Researcher: The target is a helix-turn-helix transcriptional regulator from Paenibacillus.

Target sequence: MNTEYDEQPVPMTTMDQVIHSFADHYQLTKRESEIMNLMVVYGYSNKELASHCMISEKTVKNHIEKIRNKVGAGSTRKLLSSFIVHQFTAQ

Starting antibody Fv, numbered sequentially along each chain: VH: EVQLQQSGPELVKPGASVKVSCKASGYTFTDYAIYWVKQNHGESLEWIAYILTIKDTAFYNQKFQGKATVTLDKSSSTAFMHLNSLTSEDSAVYYCARMHDRSGFWGQGTLVTVSA VL: QAVVTQESALTTSPGETVTLTCRSSTGAVAQGYGANWVQEKPDHLFSGLIGVTGNRLPGVPARFSGSLTGDKAVLTITGAQTEDEAIYFCALQESFSLVFGGGTKLTVL

Here is the predicted structure of the unmutated complex.
Amino acid sequence: MNTEYDEQPVPMTTMDQVIHSFADHYQLTKRESEIMNLMVVYGYSNKELASHCMISEKTVKNHIEKIRNKVGAGSTRKLLSSFIVHQFTAQ
Amino acid sequence: EVQLQQSGPELVKPGASVKVSCKASGYTFTDYAIYWVKQNHGESLEWIAYILTIKDTAFYNQKFQGKATVTLDKSSSTAFMHLNSLTSEDSAVYYCARMHDRSGFWGQGTLVTVSA
Amino acid sequence: QAVVTQESALTTSPGETVTLTCRSSTGAVAQGYGANWVQEKPDHLFSGLIGVTGNRLPGVPARFSGSLTGDKAVLTITGAQTEDEAIYFCALQESFSLVFGGGTKLTVL
């Protein structure tokens, strides 16, 4: 009976696994992966990202631009779309 | 002029609780997170927690989970740190700080002394 | 848990250039994180010097500069002055954590 629970850590690791896989695929730094996680999982705006990361909104936009360039996404909307597609196609 | 004004020193007995306040002025309170830092008698610094004033969301150093609770009152531009179940190891100077690319302002510190 | 390492003490003379370093056991700087540099003068007087991107904060004398190089954050004081005698802390943010180094006691003789 107790062995049936051994495999059930908190499922939040599933989204963490997707972020990790995405970051490995596109060679994101840990900081860039964190920004993706905050945007996608926690729904942070640029202002909220700036507050959390101790940086200006301009610097947040620069980080997002670097991520977009690595992913090949022409907009933030396309960047988020690329992440969603990755969830369903890459393992 | 940016100012972080902390509440005055506390002398308390073991097992008690204290609430330290940090009143911000001279800027838009929700533009910056507030950090809480402990300075031990050996002069080392430990991060306790920070609170995103824009989201009212706190993040804790695991070491201080259950010991510290941080909150805010946006209407008074004030952040609070509550320390419970105090022991002599909690005797320290506690700071609030606005740590950021555009700011490095610290409060004056609040001495907490836990004595039997 | 990350350990942030700084020189424990450095001695310099007025007019000299001195370099303080800050390194995380997790390689946080190489992973895109930065460090705040904070000065503690006597009577527990804390003031920020350098922001997480290595920029000098407003009001800080021009002799202070910050940089991020490889796996470390660096504070350089070009032309140290006797008033720069202080303890210098770095604070590295990594994910949802903030870790202070042990501080560097700078003596200016």

Modeller: All structures and binding outcomes here are computed predictions, not measurements.

Researcher: How does a candidate with VH p.Tyr32Phe and VL p.Asn36Val fare?

Modeller: It ranks better and becomes the incumbent. VH position 32, in CDR-H1, loses a hydroxyl but still grazes target Ser51. In CDR-L1, VL Val36 brushes target Met54, whereas asparagine has no steady contact. A nonpolar neighbour may suit methionine, but the pose also shifts, and neither change can be credited alone.

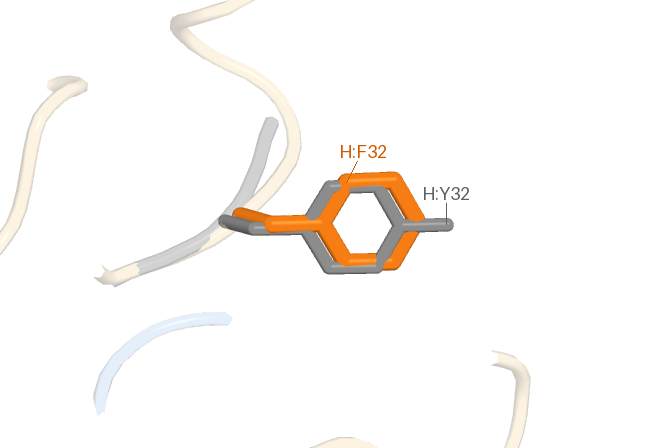
VH p.Tyr32Phe, with the old side chain gray and the new orange; target residues, blue in other close-ups, are too distant to appear. Here and below, any dashes link polar atoms that lie close in one sampled model; only those that persist from model to model count as bonds in the text.

Researcher: What about VL p.Gly32Trp, p.Tyr33Glu and p.Ser95Asn?

Modeller: That ranks far worse, with no reliable pose. In the incumbent, VL Tyr33 lies against target Lys30 and Arg31 and hydrogen-bonds to target Glu34, while the other two positions make only faint contact. Glutamate may repel Glu34, and tryptophan may crowd the loop.

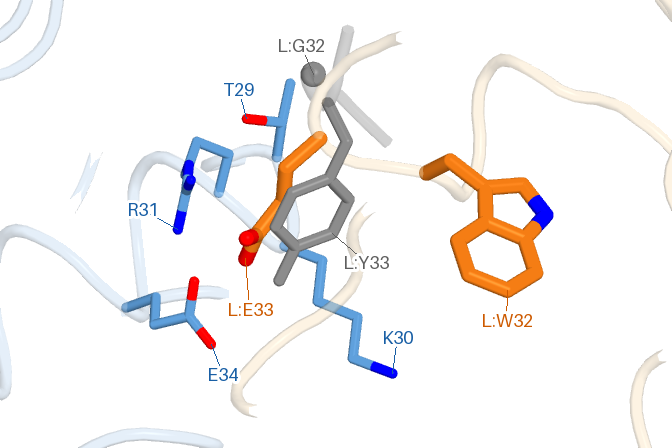
VL p.Tyr33Glu and p.Gly32Trp overlaid on the incumbent's pose, near target Lys30, Arg31 and Glu34.

Researcher: And VL p.Val52Leu with p.Leu98Ser?

Modeller: The pair ranks far worse. Both original residues, in CDR-L2 and CDR-L3, nestle against target Met54. The candidate cannot be placed confidently, but a larger side chain on one side and a small polar one on the other could spoil that hydrophobic fit.

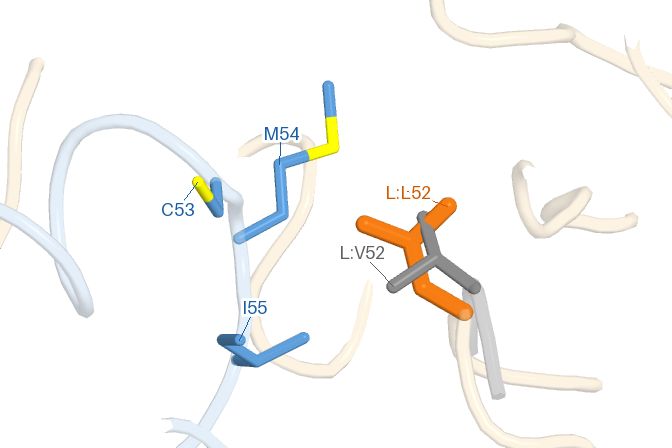
VL p.Val52Leu overlaid on the incumbent's pose, beside target Cys53, Met54 and Ile55.

Researcher: What does VL p.Gln93Arg do?

Modeller: It ranks far worse and leaves the pose uncertain. This CDR-L3 glutamine hydrogen-bonds to target Arg31 and the backbone of target His52, and rests against target Met54. Arginine is longer and positively charged, so it may sit poorly near Arg31 in this background.

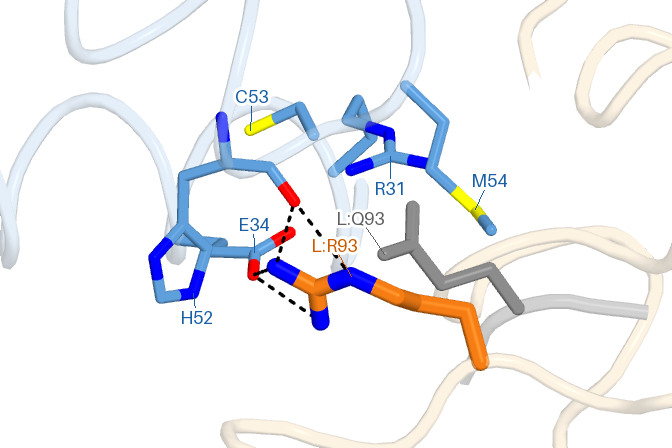
VL p.Gln93Arg among target Arg31, Glu34, His52 and Met54.

Researcher: How about VH p.Ala33Ser, p.Lys55Phe and p.His100Val?

Modeller: Together they rank far worse, without a dependable pose. In the incumbent, VH Ala33 skims target Ser51, VH Lys55 forms a salt bridge with target Glu48, and VH His100 hydrogen-bonds to the backbone of target Ile55. Phenylalanine and valine side chains cannot supply those polar links, which may explain the drop.

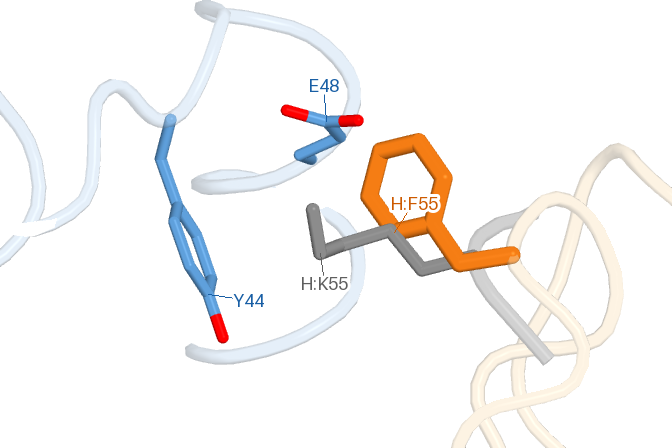
VH p.Lys55Phe overlaid on the incumbent's pose, with target Tyr44 and Glu48.

Researcher: What happens with VL p.Gly34Tyr plus p.Gln93Arg?

Modeller: This candidate ranks worse. VL Arg93 trades glutamine's bond to target Arg31 for a salt bridge with target Glu34, and bonds to both backbone and side chain of target His52. VL Tyr34 reaches Arg31, unlike the glycine, and VH Met99 settles against target Met54. However, VL Gln31 loses its backbone bond to Arg31, and VL Tyr33 loses its Arg31 contact and Glu34 bond. Those losses may outweigh the gains.

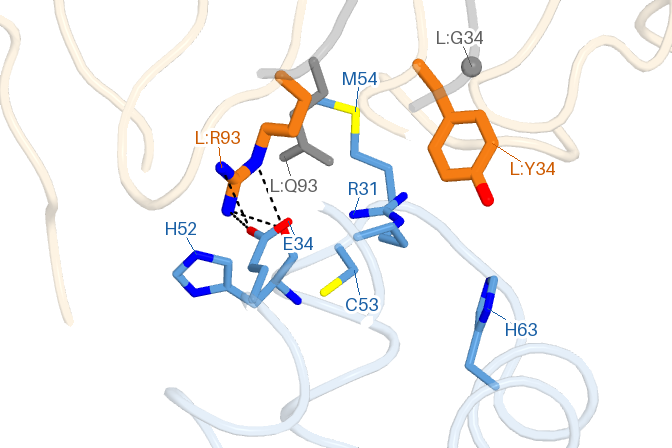
VL p.Gln93Arg and p.Gly34Tyr with target Arg31, Glu34, His52 and Met54.

Researcher: And VH p.Tyr50Phe and p.Ile54Gln with VL p.Ser95Gly?

Modeller: The combination ranks worse, and its placement is unclear. In CDR-H2, VH Tyr50 hydrogen-bonds to target His52, and VH Ile54 lies along target Lys47 and Glu48. VL Ser95 grazes target Lys30 and Glu34. Glutamine may pack less well and glycine may loosen CDR-L3, but no change is isolated.

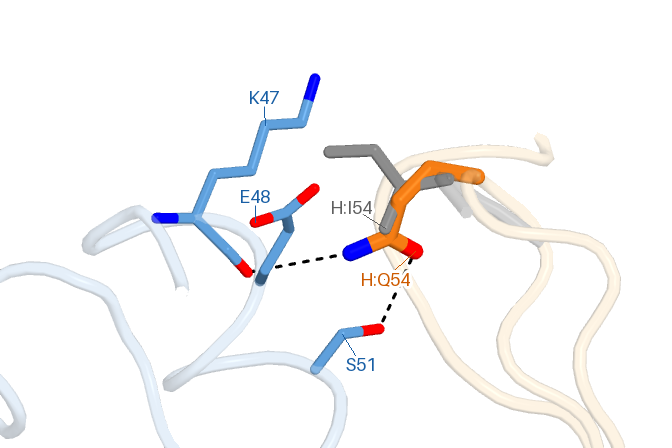
VH p.Ile54Gln beside target Lys47, Glu48 and Ser51.

Researcher: Where do VL p.Gly32Glu, p.Glu94Leu and p.Ser95Gly land?

Modeller: They rank far worse, with no trustworthy pose. VL Gly32 and Ser95 make only glancing contacts, but VL Glu94 forms a salt bridge with target Lys30. Leucine cannot keep that charge pair, a plausible cost.

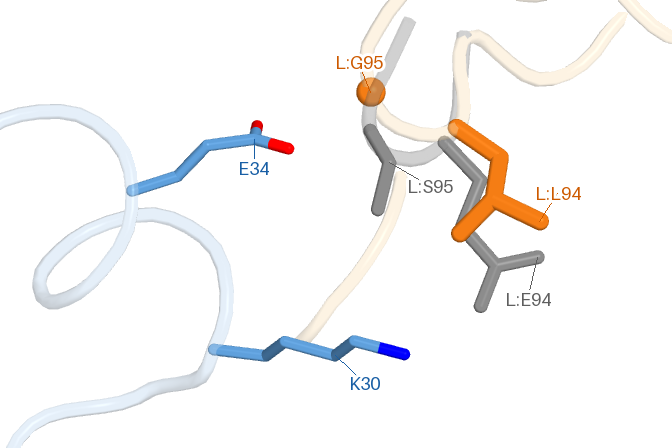
VL p.Ser95Gly and p.Glu94Leu overlaid on the incumbent's pose, near target Lys30 and Glu34.

Researcher: What of VH p.Phe59His, p.His100Ile and p.Asp101Ile?

Modeller: That set ranks far worse, its pose unresolved. VH Phe59 leans on target His52, while VH His100 and Asp101 hold target Met54 and Ile55 through packing and hydrogen bonds to their backbone. Two branched isoleucines may distort this stretch of CDR-H3.

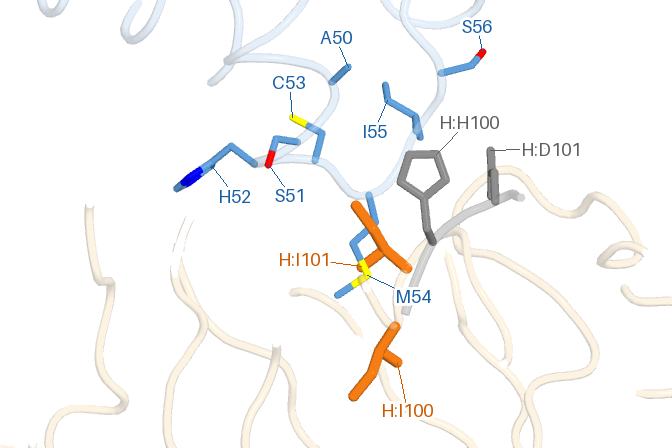
VH p.His100Ile and p.Asp101Ile overlaid on the incumbent's pose, along target Ala50 to Ser56.

Researcher: And VH p.Tyr50Leu and p.Asp101Glu with VL p.Leu98Phe?

Modeller: They rank worse, and no pose is convincing. The changes remove an aromatic ring beside target His52, lengthen a side chain against target Ile55 and add bulk at target Met54. Any of these could disturb the fit.

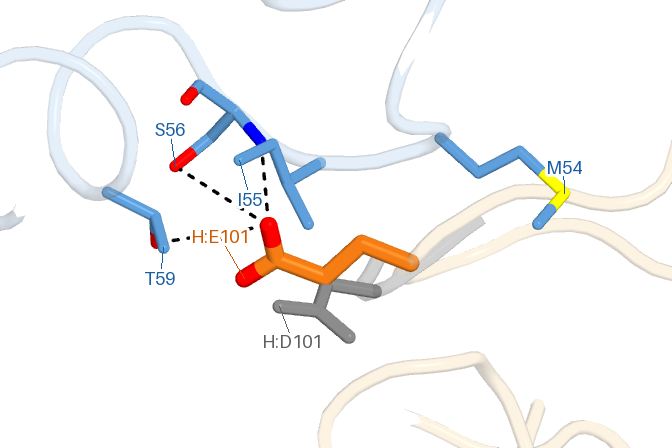
VH p.Asp101Glu near target Met54, Ile55, Ser56 and Thr59.

Researcher: How does VH p.Ala33Tyr compare?

Modeller: It ranks far worse. This CDR-H1 alanine only brushes target Ser51, yet with tyrosine there is no reliable pose. Probably the site lacks room for a large ring.

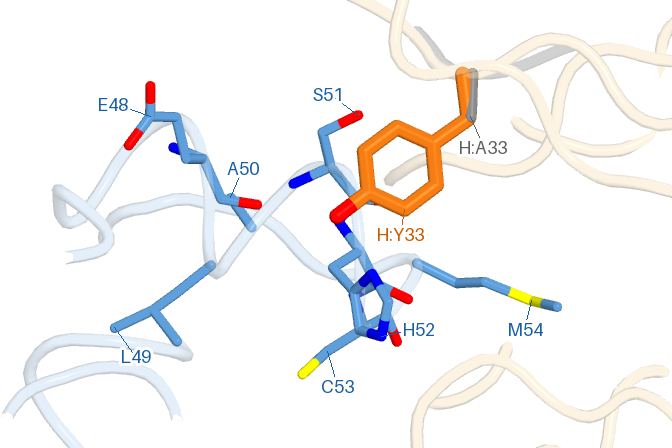
VH p.Ala33Tyr overlaid on the incumbent's pose, along target Glu48 to Met54.

Researcher: What about VH p.Lys55Tyr with VL p.Glu94Ile?

Modeller: This pair ranks far worse and cannot be positioned with confidence. It removes the charges that pair with target Glu48 and Lys30, respectively. That suggests the salt bridges matter, though their contributions are not separated.

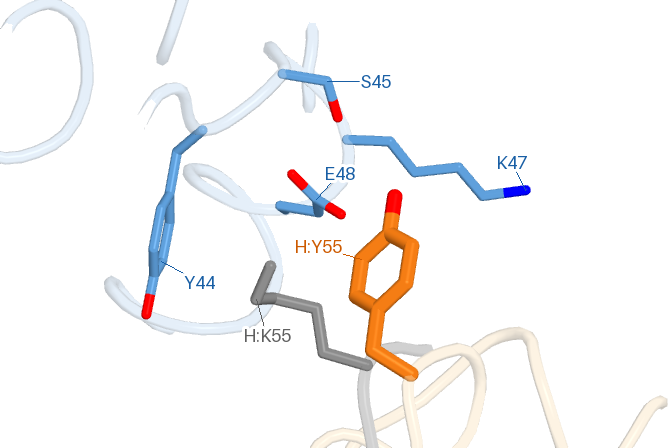
VH p.Lys55Tyr overlaid on the incumbent's pose, with target Tyr44, Lys47 and Glu48.

Researcher: And VH p.Leu52Ile with VL p.Gly32Ala and p.Thr53Ile?

Modeller: The candidate ranks far worse, with uncertain placement. VH Leu52 fits against target Tyr44, Ser51 and His52. VL Gly32 skims target Arg31, and VL Thr53 skims target Ile55 and Thr59. Altered branching or lost glycine flexibility could matter, but the contacts do not readily explain so large a drop.

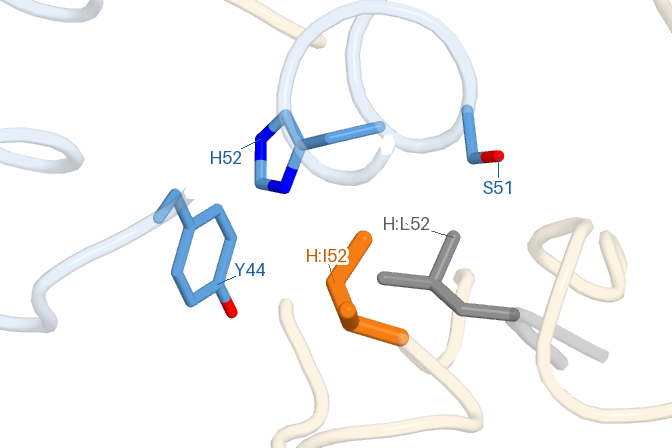
VH p.Leu52Ile beside target Tyr44, Ser51 and His52.

Researcher: What happens with VH p.Met99Leu and p.Arg102Glu plus VL p.Gln93Arg?

Modeller: It ranks better, and all three changes join the incumbent. In CDR-H3, VH Leu99 sits against target Met54, which the methionine only grazes, while VH position 102 still just brushes target Ser56. VL Arg93 keeps glutamine's contacts with Met54 and the target His52 backbone, adding a bond to the His52 side chain and a salt bridge with target Glu34. Against that, a like charge near target Arg31 replaces a hydrogen bond, VL Gln31 loses contacts with target Lys30 and Arg31, and VL Tyr33 loses its Glu34 bond. Since the arginine alone ranks far worse, one or both VH changes make the difference, perhaps through closer packing or reduced positive charge.

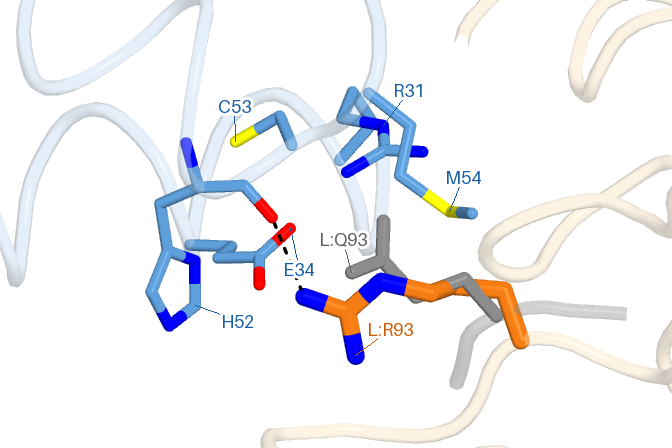
VL p.Gln93Arg with target Arg31, Glu34, His52, Cys53 and Met54.

Researcher: What does VH p.Tyr50Phe do?

Modeller: This change ranks better and is kept. The ring stays against target His52, giving up its hydrogen bond. VL Arg93 also loses its bond to that side chain but gains contact with target Cys53, and VL Ser95 now touches and hydrogen-bonds to target Glu34. The hydroxyl seems dispensable here, so the earlier candidate carrying this change may suffer from its companion changes or its different background.

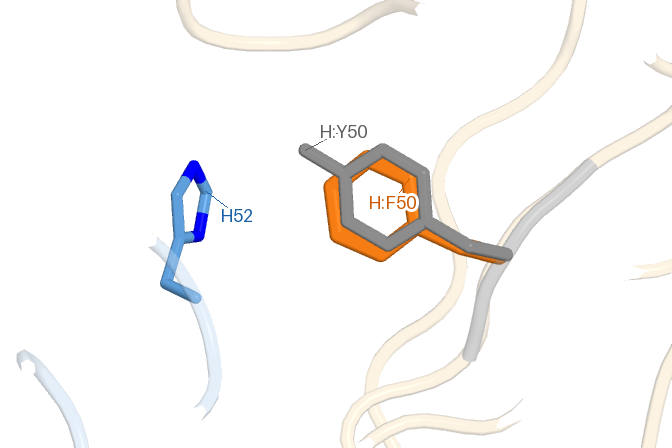
VH p.Tyr50Phe beside target His52.

Researcher: Which design is best overall?

Modeller: The one carrying VH p.Tyr32Phe, p.Tyr50Phe, p.Met99Leu and p.Arg102Glu with VL p.Asn36Val and p.Gln93Arg. It ranks far better than the start and has a confidently predicted interface.

Its sequence: VH: EVQLQQSGPELVKPGASVKVSCKASGYTFTDFAIYWVKQNHGESLEWIAFILTIKDTAFYNQKFQGKATVTLDKSSSTAFMHLNSLTSEDSAVYYCARLHDESGFWGQGTLVTVSA VL: QAVVTQESALTTSPGETVTLTCRSSTGAVAQGYGAVWVQEKPDHLFSGLIGVTGNRLPGVPARFSGSLTGDKAVLTITGAQTEDEAIYFCALRESFSLVFGGGTKLTVL

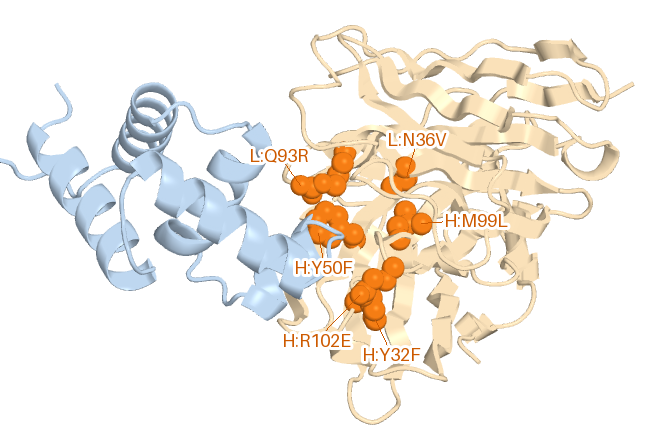
The final complex, with the target pale blue, the binder pale orange and side chains that differ from the start as orange spheres.

Researcher: What does this target want from a binder?

Modeller: The predictions favor snug, largely nonpolar surroundings for target Met54, from VH Tyr35 and Leu99 and VL Val52 and Leu98, and for target His52, from VH Phe50, Leu52 and Phe59 and VL Phe96. They favor keeping VH His100 and Asp101 bonded to the target backbone at Ile55 and Met54. Complementary charges complete the interface: VH Lys55 for target Glu48, and VL Arg93 for target Glu34, though that arginine is favored only alongside the CDR-H3 changes.

They disfavor bulk at VH Ala33. On the less direct evidence of combined changes, they also argue against replacing VL Gly32, Tyr33 or Glu94, removing the charge of VH Lys55, or putting branched hydrophobic residues in place of VH His100.